# A nanobody against Saganbacteria thioredoxin

Target, thioredoxin from Saganbacteria: MHNYQSTKGISDLSVALKSGRPVVVKLGADWCPPCRQMKPILTELKQELDGKAVILDLDIEKNRDLAKQFKVTLIPTTIFYDKSGKVKSVKVGFLSKQQIKRELGL

Starting nanobody, numbered sequentially along the chain: QVQLVESGGGLVQAGGSLRLSCAVSGRTFDIYLTGWFRQAPGKEREFVATISRNGRFRLYADSVKGRFTISRDTAKNMVFLQMNSLKIEDTALYYCAVQVAGPYLRFGDESGYQYWGQGTQVTVSS

Predicted complex (target, then binder):
Amino acid sequence: MHNYQSTKGISDLSVALKSGRPVVVKLGADWCPPCRQMKPILTELKQELDGKAVILDLDIEKNRDLAKQFKVTLIPTTIFYDKSGKVKSVKVGFLSKQQIKRELGL
Amino acid sequence: QVQLVESGGGLVQAGGSLRLSCAVSGRTFDIYLTGWFRQAPGKEREFVATISRNGRFRLYADSVKGRFTISRDTAKNMVFLQMNSLKIEDTALYYCAVQVAGPYLRFGDESGYQYWGQGTQVTVSS
């Protein structure tokens, strides 16, 4: 059973985790080259996966709590939550569109 | 290649302050993080602080938070560590190190840093 409500406008993690959809959180920074390389990938995925997943591209300086929670020691770091809001996996370093889709089971 | 020269170490009484400097030269356009590490006798080298290329991201080891401040002067290719409220346990050889581009950037792990200075000694006395 699927609820295809729009997800591309969700920008808050607590809202995302209650959406009933998988959530992808990338922690990065604009001064970080591999993080910048992921930006267009995430922008495309937000459109492609609207209603199917929530994609959040978060700045590590503005999200220190989350970085501390996951003991983030490098960027980019990508956290994958399942549709119930539980952590499924954490991937480090640059991820391609296909790697992100594969992790989502797509 | 990148060259790093630390300065500003010395002998200081507990409770005192010192400011360390790291002069960075060579191919500096590929540097994304500049950090300070320290090594006390008989101990492993440990992370102290790091600062991003644009100066906006700063990270500190828990043992120095609130006492040490990392900063940079990009025009002069200098990075500084202001050390206040020094304790005897801060005694160590302090190294400046830089991290160049890669598929990710590591904050507080020395394995992420490719170029190192020779170190400057800080000795804190009672």

All structures and binding effects described here are model predictions, not experimental findings.

## The binder's CDR3 and CDR2 loops

Once P103V was introduced in CDR3, predicted binding was about the same. Proline and valine both made a backbone-to-backbone hydrogen bond with target F94, an interaction that needs no particular side chain. The starting design remained the baseline.

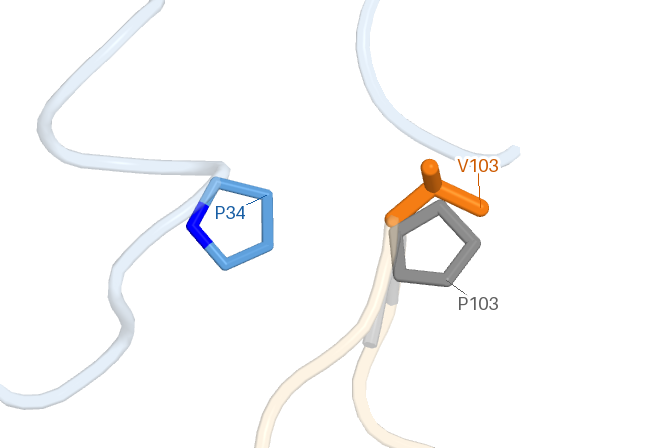
P103V near target P34, with the old side chain in gray, the new one in orange and the target in blue. Here and below, any dashes link polar atoms that lie close in one sampled model; the discussion ignores those that don't recur across predictions.

R106M, also in CDR3, made the binder stickier toward the target in the model. Both residues lay against target L74, and uncharged, greasy methionine was probably the better partner for a leucine. Although binder R58 lost its backbone hydrogen bond to target R64, this design became the baseline.

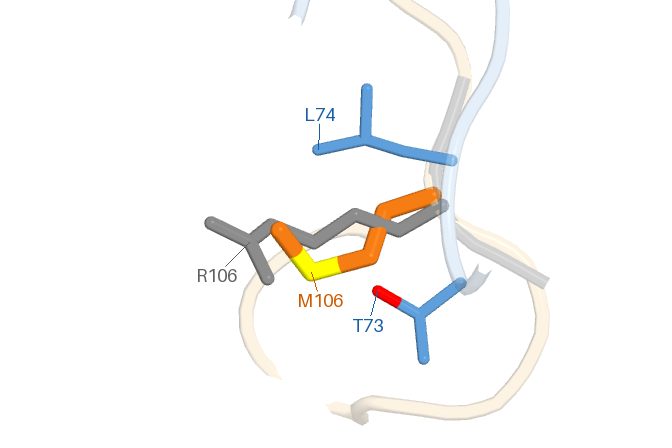
R106M with target T73 and L74.

Given S52T in CDR2 and Y104F in CDR3, predicted binding dropped sharply. Binder S52 had rested on target W31, and Y104 on target L74 and G93. Adding a methyl group and removing a hydroxyl were small changes, but the model could no longer place the binder reliably, leaving the cause unresolved. Neither was kept.

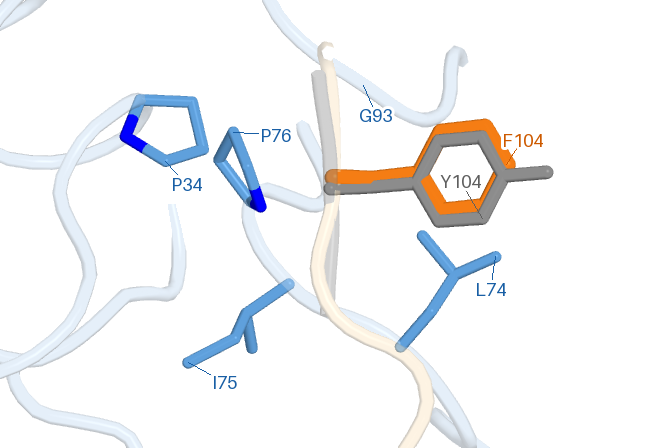
Y104F with target P34, L74, I75, P76 and G93.

For F57K/P103F, computed binding was far lower. F57 in CDR2 had covered target W31 and I60, while P103 had bonded to the backbone of target F94. No dependable binding mode emerged. Lysine may have suited that hydrophobic patch poorly, or the new ring at 103 may have been too bulky.

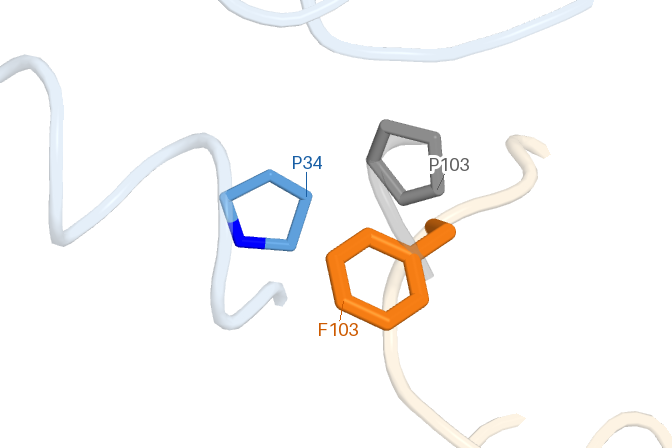
P103F near target P34, with the variant laid onto the earlier design's pose.

With M106N, the binder became a weaker predicted binder. Asparagine still reached target L74, but a short polar amide presumably made a poorer surface for it than methionine's nonpolar chain. M106 stayed.

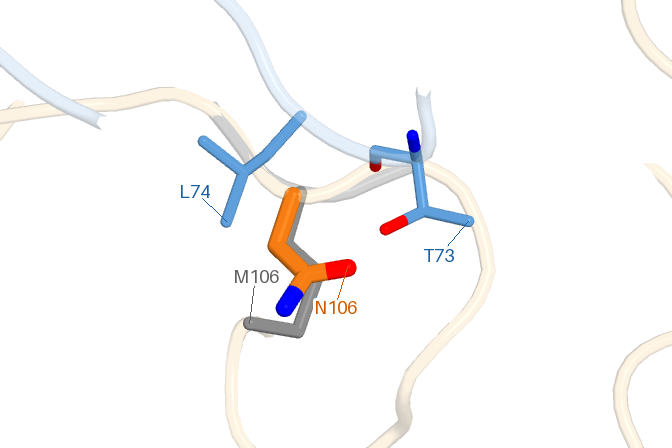
M106N with target T73 and L74.

G102R in CDR3 left the modelled binder less sticky. Glycine and arginine each only grazed target P34, so the contacts did not explain the loss. The loop may have depended on glycine's backbone freedom, and G102 was retained.

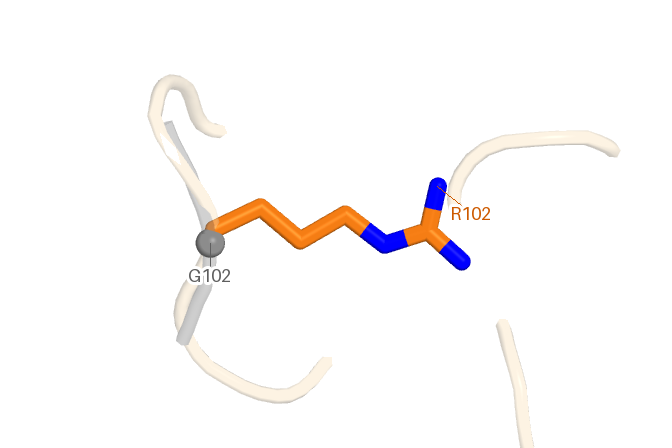
G102R, with no target residue close enough to be drawn.

Predicted binding fell steeply with F57V/F107V. Besides removing the CDR2 ring over target W31 and I60, this removed the CDR3 ring of F107, which had contacted target I60, V72, T73, L74 and I75 while its backbone bonded to T73. The complex became uncertain, plausibly because two valines could not fill the vacated space, though their effects could not be separated here.

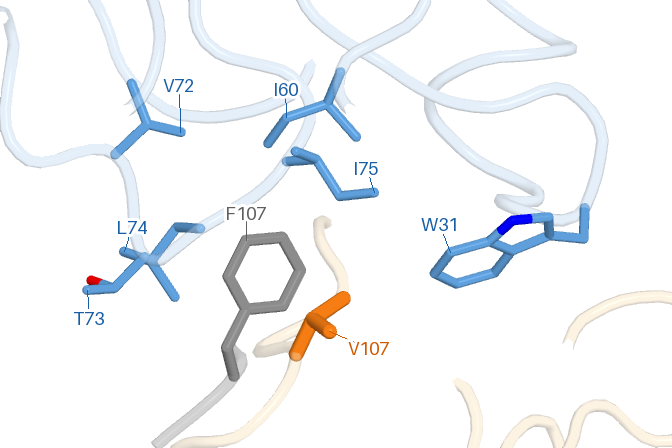
F107V with target W31, I60, V72, T73, L74 and I75.

## Around target W31

For L33F in CDR1, expected binding was much lower. Phenylalanine touched target W31 just as leucine had, so no lost contact accounted for the result. A larger, rigid ring may have crowded the neighboring binder loops. The baseline kept L33.

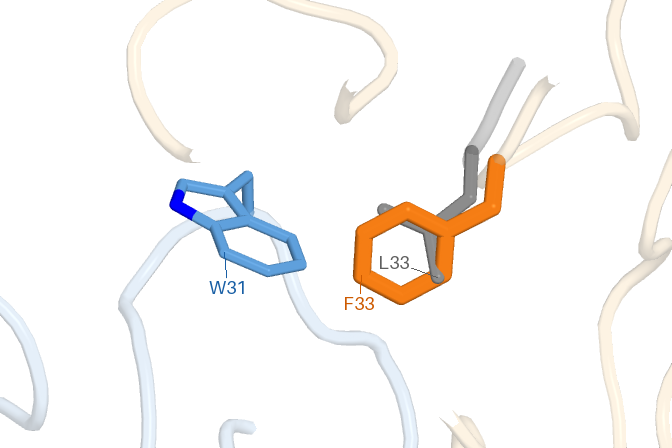
L33F with target W31.

Once F57W was introduced, the design was predicted to bind more tightly. Tryptophan preserved the contacts with target W31 and I60 and extended to target E61 and R64. Elsewhere in CDR2, N54 gained a hydrogen bond to target E61, and R56 settled against that glutamate and formed a salt bridge. The larger ring seemed to join the hydrophobic patch to its polar rim, and this became the baseline.

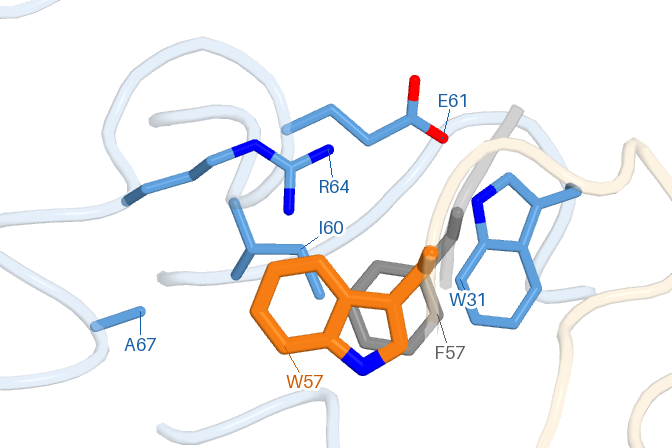
F57W with target W31, I60, E61, R64 and A67.

L105I in CDR3 reduced the binder's computed hold on the target. Isoleucine kept leucine's contacts with target W31 and C32 and its backbone hydrogen bond with target I75. Since the two are isomers, the loss suggested a matter of shape, with branching next to the backbone fitting less well. L105 stayed.

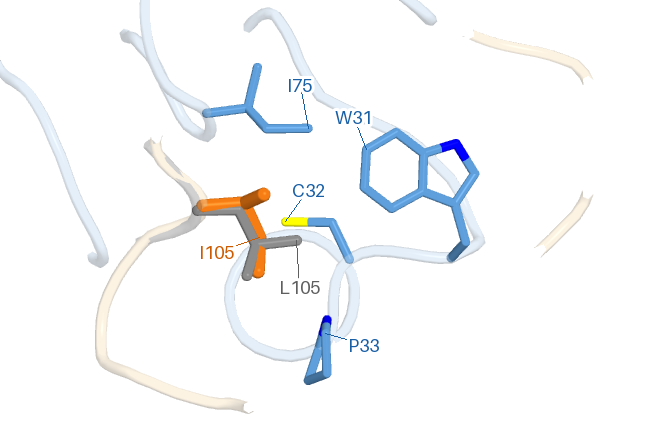
L105I with target W31, C32, P33 and I75.

Given L105A/M106H, predicted binding dropped a long way. Alanine kept the backbone bond to target I75 but no longer reached target W31 or C32, while histidine still met target L74. Binder Y32 picked up target W31, but binder N54 lost it, and R56 no longer lay against target E61. A cavity at 105 and a more polar residue at 106 could both have contributed. The pair was discarded.

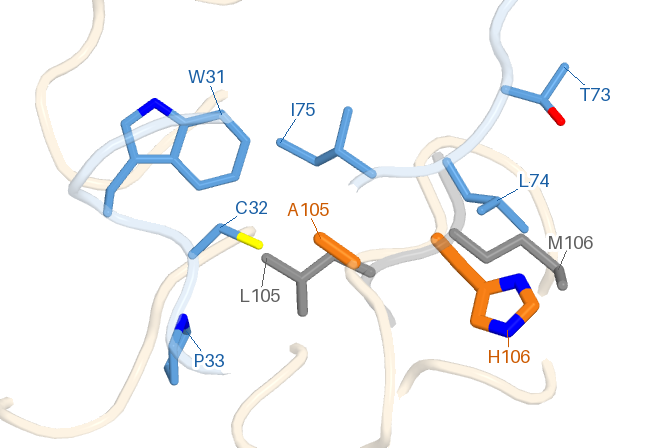
L105A/M106H with target W31, C32, P33, T73, L74 and I75.

## The edges of the binding loops

For F29S/P103D, modelled binding was higher. Position 29 in CDR1 had no lasting target contact with either side chain, and aspartate at 103 kept the backbone bond to target F94. The contacts did not explain the gain or show which replacement produced it. Both entered the baseline.

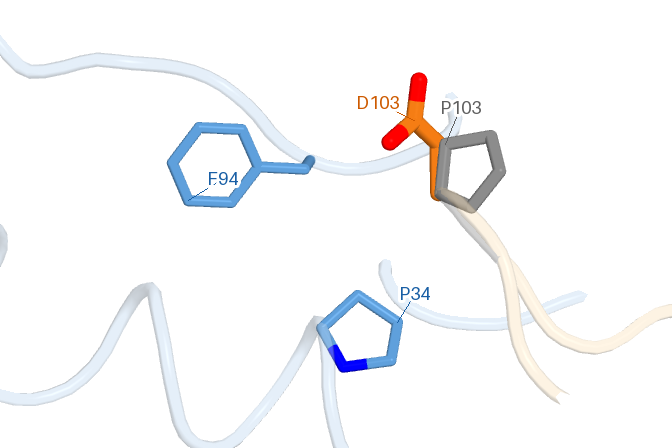
P103D with target P34 and F94.

With S52D, the design became a weaker binder in the prediction. Aspartate still touched target W31 but brought a negative charge close to target E61. Binder N54 lost its hydrogen bond to E61 and its contact with target W31, and R56 no longer rested on E61. Repulsion probably disturbed this part of CDR2, so S52 was retained.

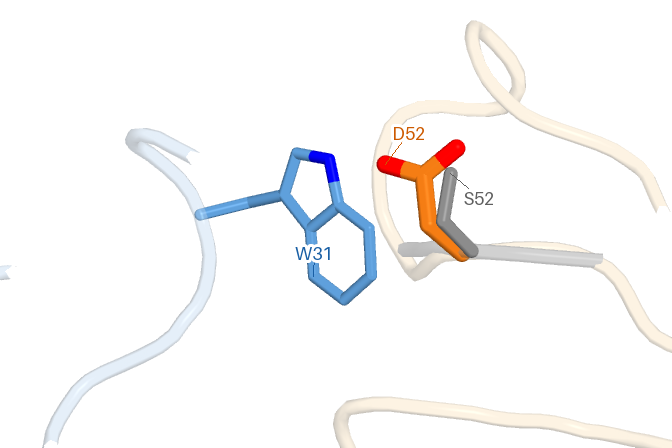
S52D with target W31.

Y104Q/G108A, both in CDR3, rendered the modelled binder stickier. Glutamine held on to target L74 but gave up tyrosine's contact with target G93. Alanine brushed target T73, where glycine had made no consistent contact. An aromatic ring at 104 thus appeared dispensable, and alanine may have steadied the loop, but neither could be credited alone. Both were carried forward.

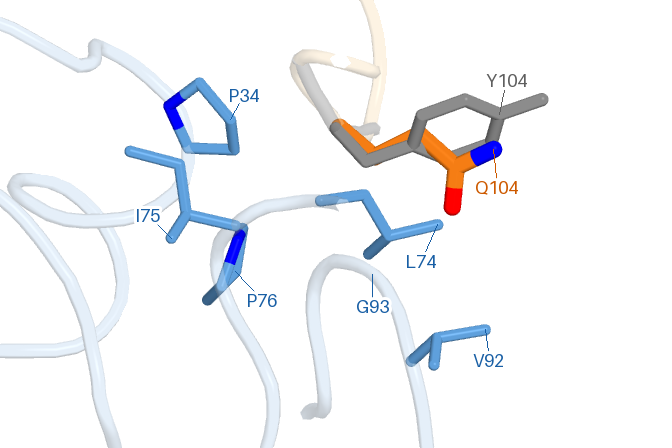
Y104Q with target P34, L74, I75, P76, V92 and G93.

## CDR3 and CDR1 along target W31 to I75

Given L105T, computed binding fell sharply. Threonine kept the backbone bond to target I75 and touched target W31 and I75, but lost target C32. Binder Y32 gained contact with target W31, while binder N54, A101 and D103 lost their packing against target W31, P33 and F94, respectively. A shorter, polar side chain branched near the backbone seemed a poor substitute for leucine, which stayed.

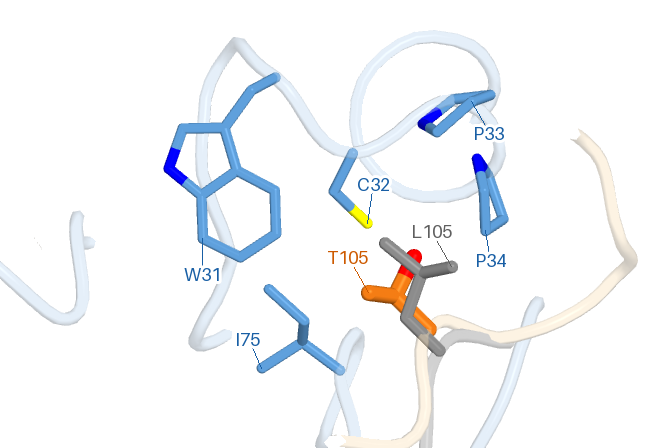
L105T with target W31, C32, P33, P34 and I75.

For Y32N/L33Y in CDR1, predicted binding was far lower. Binder Y32 had covered target P33, and L33 had met target W31. The variant had no trustworthy bound arrangement. Losing a ring against the proline could have mattered, as could adding one at 33, where phenylalanine had already fared badly. Neither was adopted.

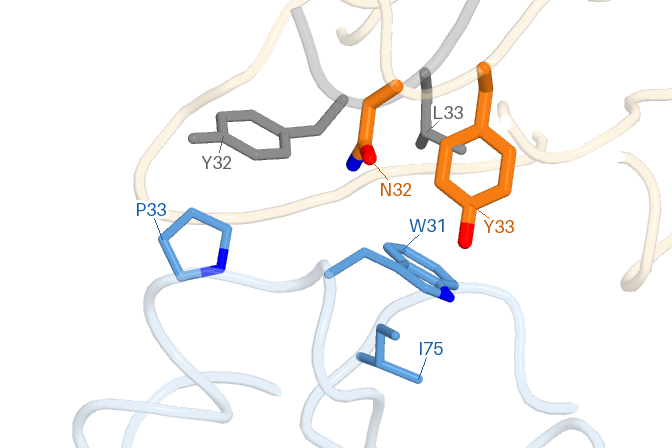
Y32N/L33Y with target W31, P33 and I75.

Once F107V was introduced on its own, the design became a much weaker predicted binder. The model again failed to settle on a complex, this time with W57 intact. Valine was probably too small to span target I60 and V72 through I75 as phenylalanine had. This replacement alone was enough to undo the predicted interface, and F107 remained.

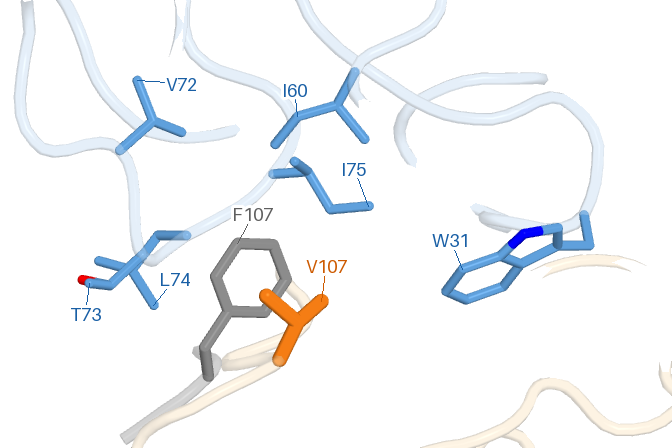
F107V with target W31, I60, V72, T73, L74 and I75.

A101F in CDR3 made the binder far less sticky in the model. Alanine had sat against target P33, whereas phenylalanine found no stable target contact. Binder Q104 gained target G93, but D103 stopped packing against target F94. The ring apparently did not fit where the methyl group had, and may have shifted the loop. A101 was kept.

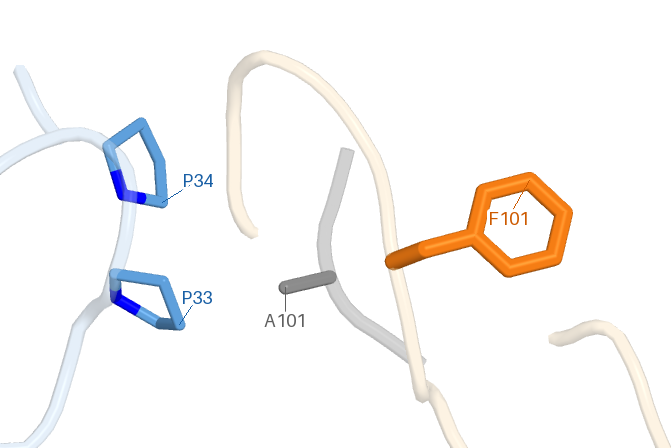
A101F with target P33 and P34.

Given W57F/L105F, expected binding dropped steeply. Phenylalanine at 57 retained target W31 and I60 but lost target E61 and R64. At 105 it kept leucine's interactions and added target P33 and P34. Meanwhile, binder N54 and R56 lost their hydrogen bonds to target E61 and R64, respectively, and A101 lost target P33. Reversing an earlier gain probably hurt, and the ring at 105 may have displaced A101, but their shares were unresolved. The baseline stood.

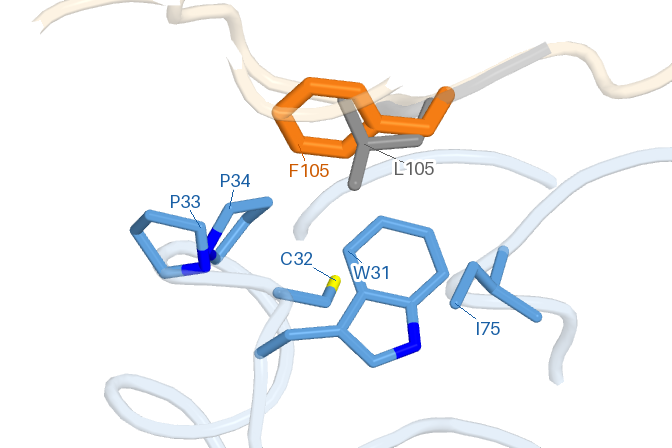
L105F with target W31, C32, P33, P34 and I75.

## What the target asks of a binder

The best design carried F29S/F57W/P103D/Y104Q/R106M/G108A and was predicted to bind far better than the start, with a confidently modelled interface.

Final sequence: QVQLVESGGGLVQAGGSLRLSCAVSGRTSDIYLTGWFRQAPGKEREFVATISRNGRWRLYADSVKGRFTISRDTAKNMVFLQMNSLKIEDTALYYCAVQVAGDQLMFADESGYQYWGQGTQVTVSS

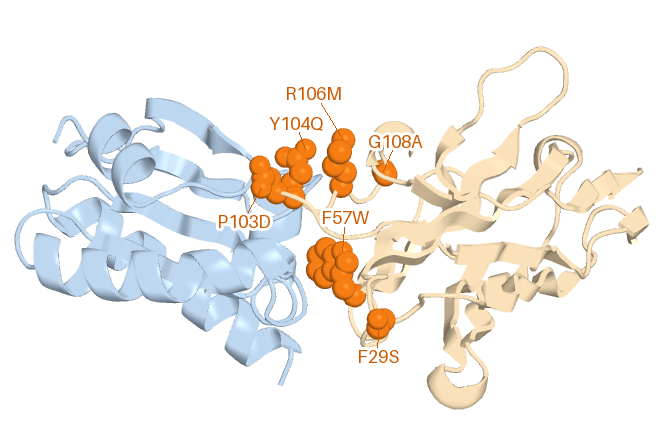
The whole final complex, with the target in pale blue, the binder in pale orange and side chains that differ from the start as orange spheres.

The predictions favored a closely fitted hydrophobic center, with binder L105 against target W31 and C32 and binder F107 across target I60 and V72 through I75. Backbone hydrogen bonds tied binder positions 103, 105 and 107 to target F94, I75 and T73. Methionine at 106 suited target L74 better than arginine or asparagine. In CDR2, tryptophan was favored at 57, supported by N54 and R56 as polar and positive partners for target E61. Binder L33 and S52 bordered target W31, Y32 and A101 met target P33, and positions 103 and 104 accepted polar side chains.

The predictions argued against shrinking F107, putting isoleucine or threonine at 105, adding aromatic bulk at 33 or 101, replacing G102 with arginine, and placing a negative charge at 52 near target E61.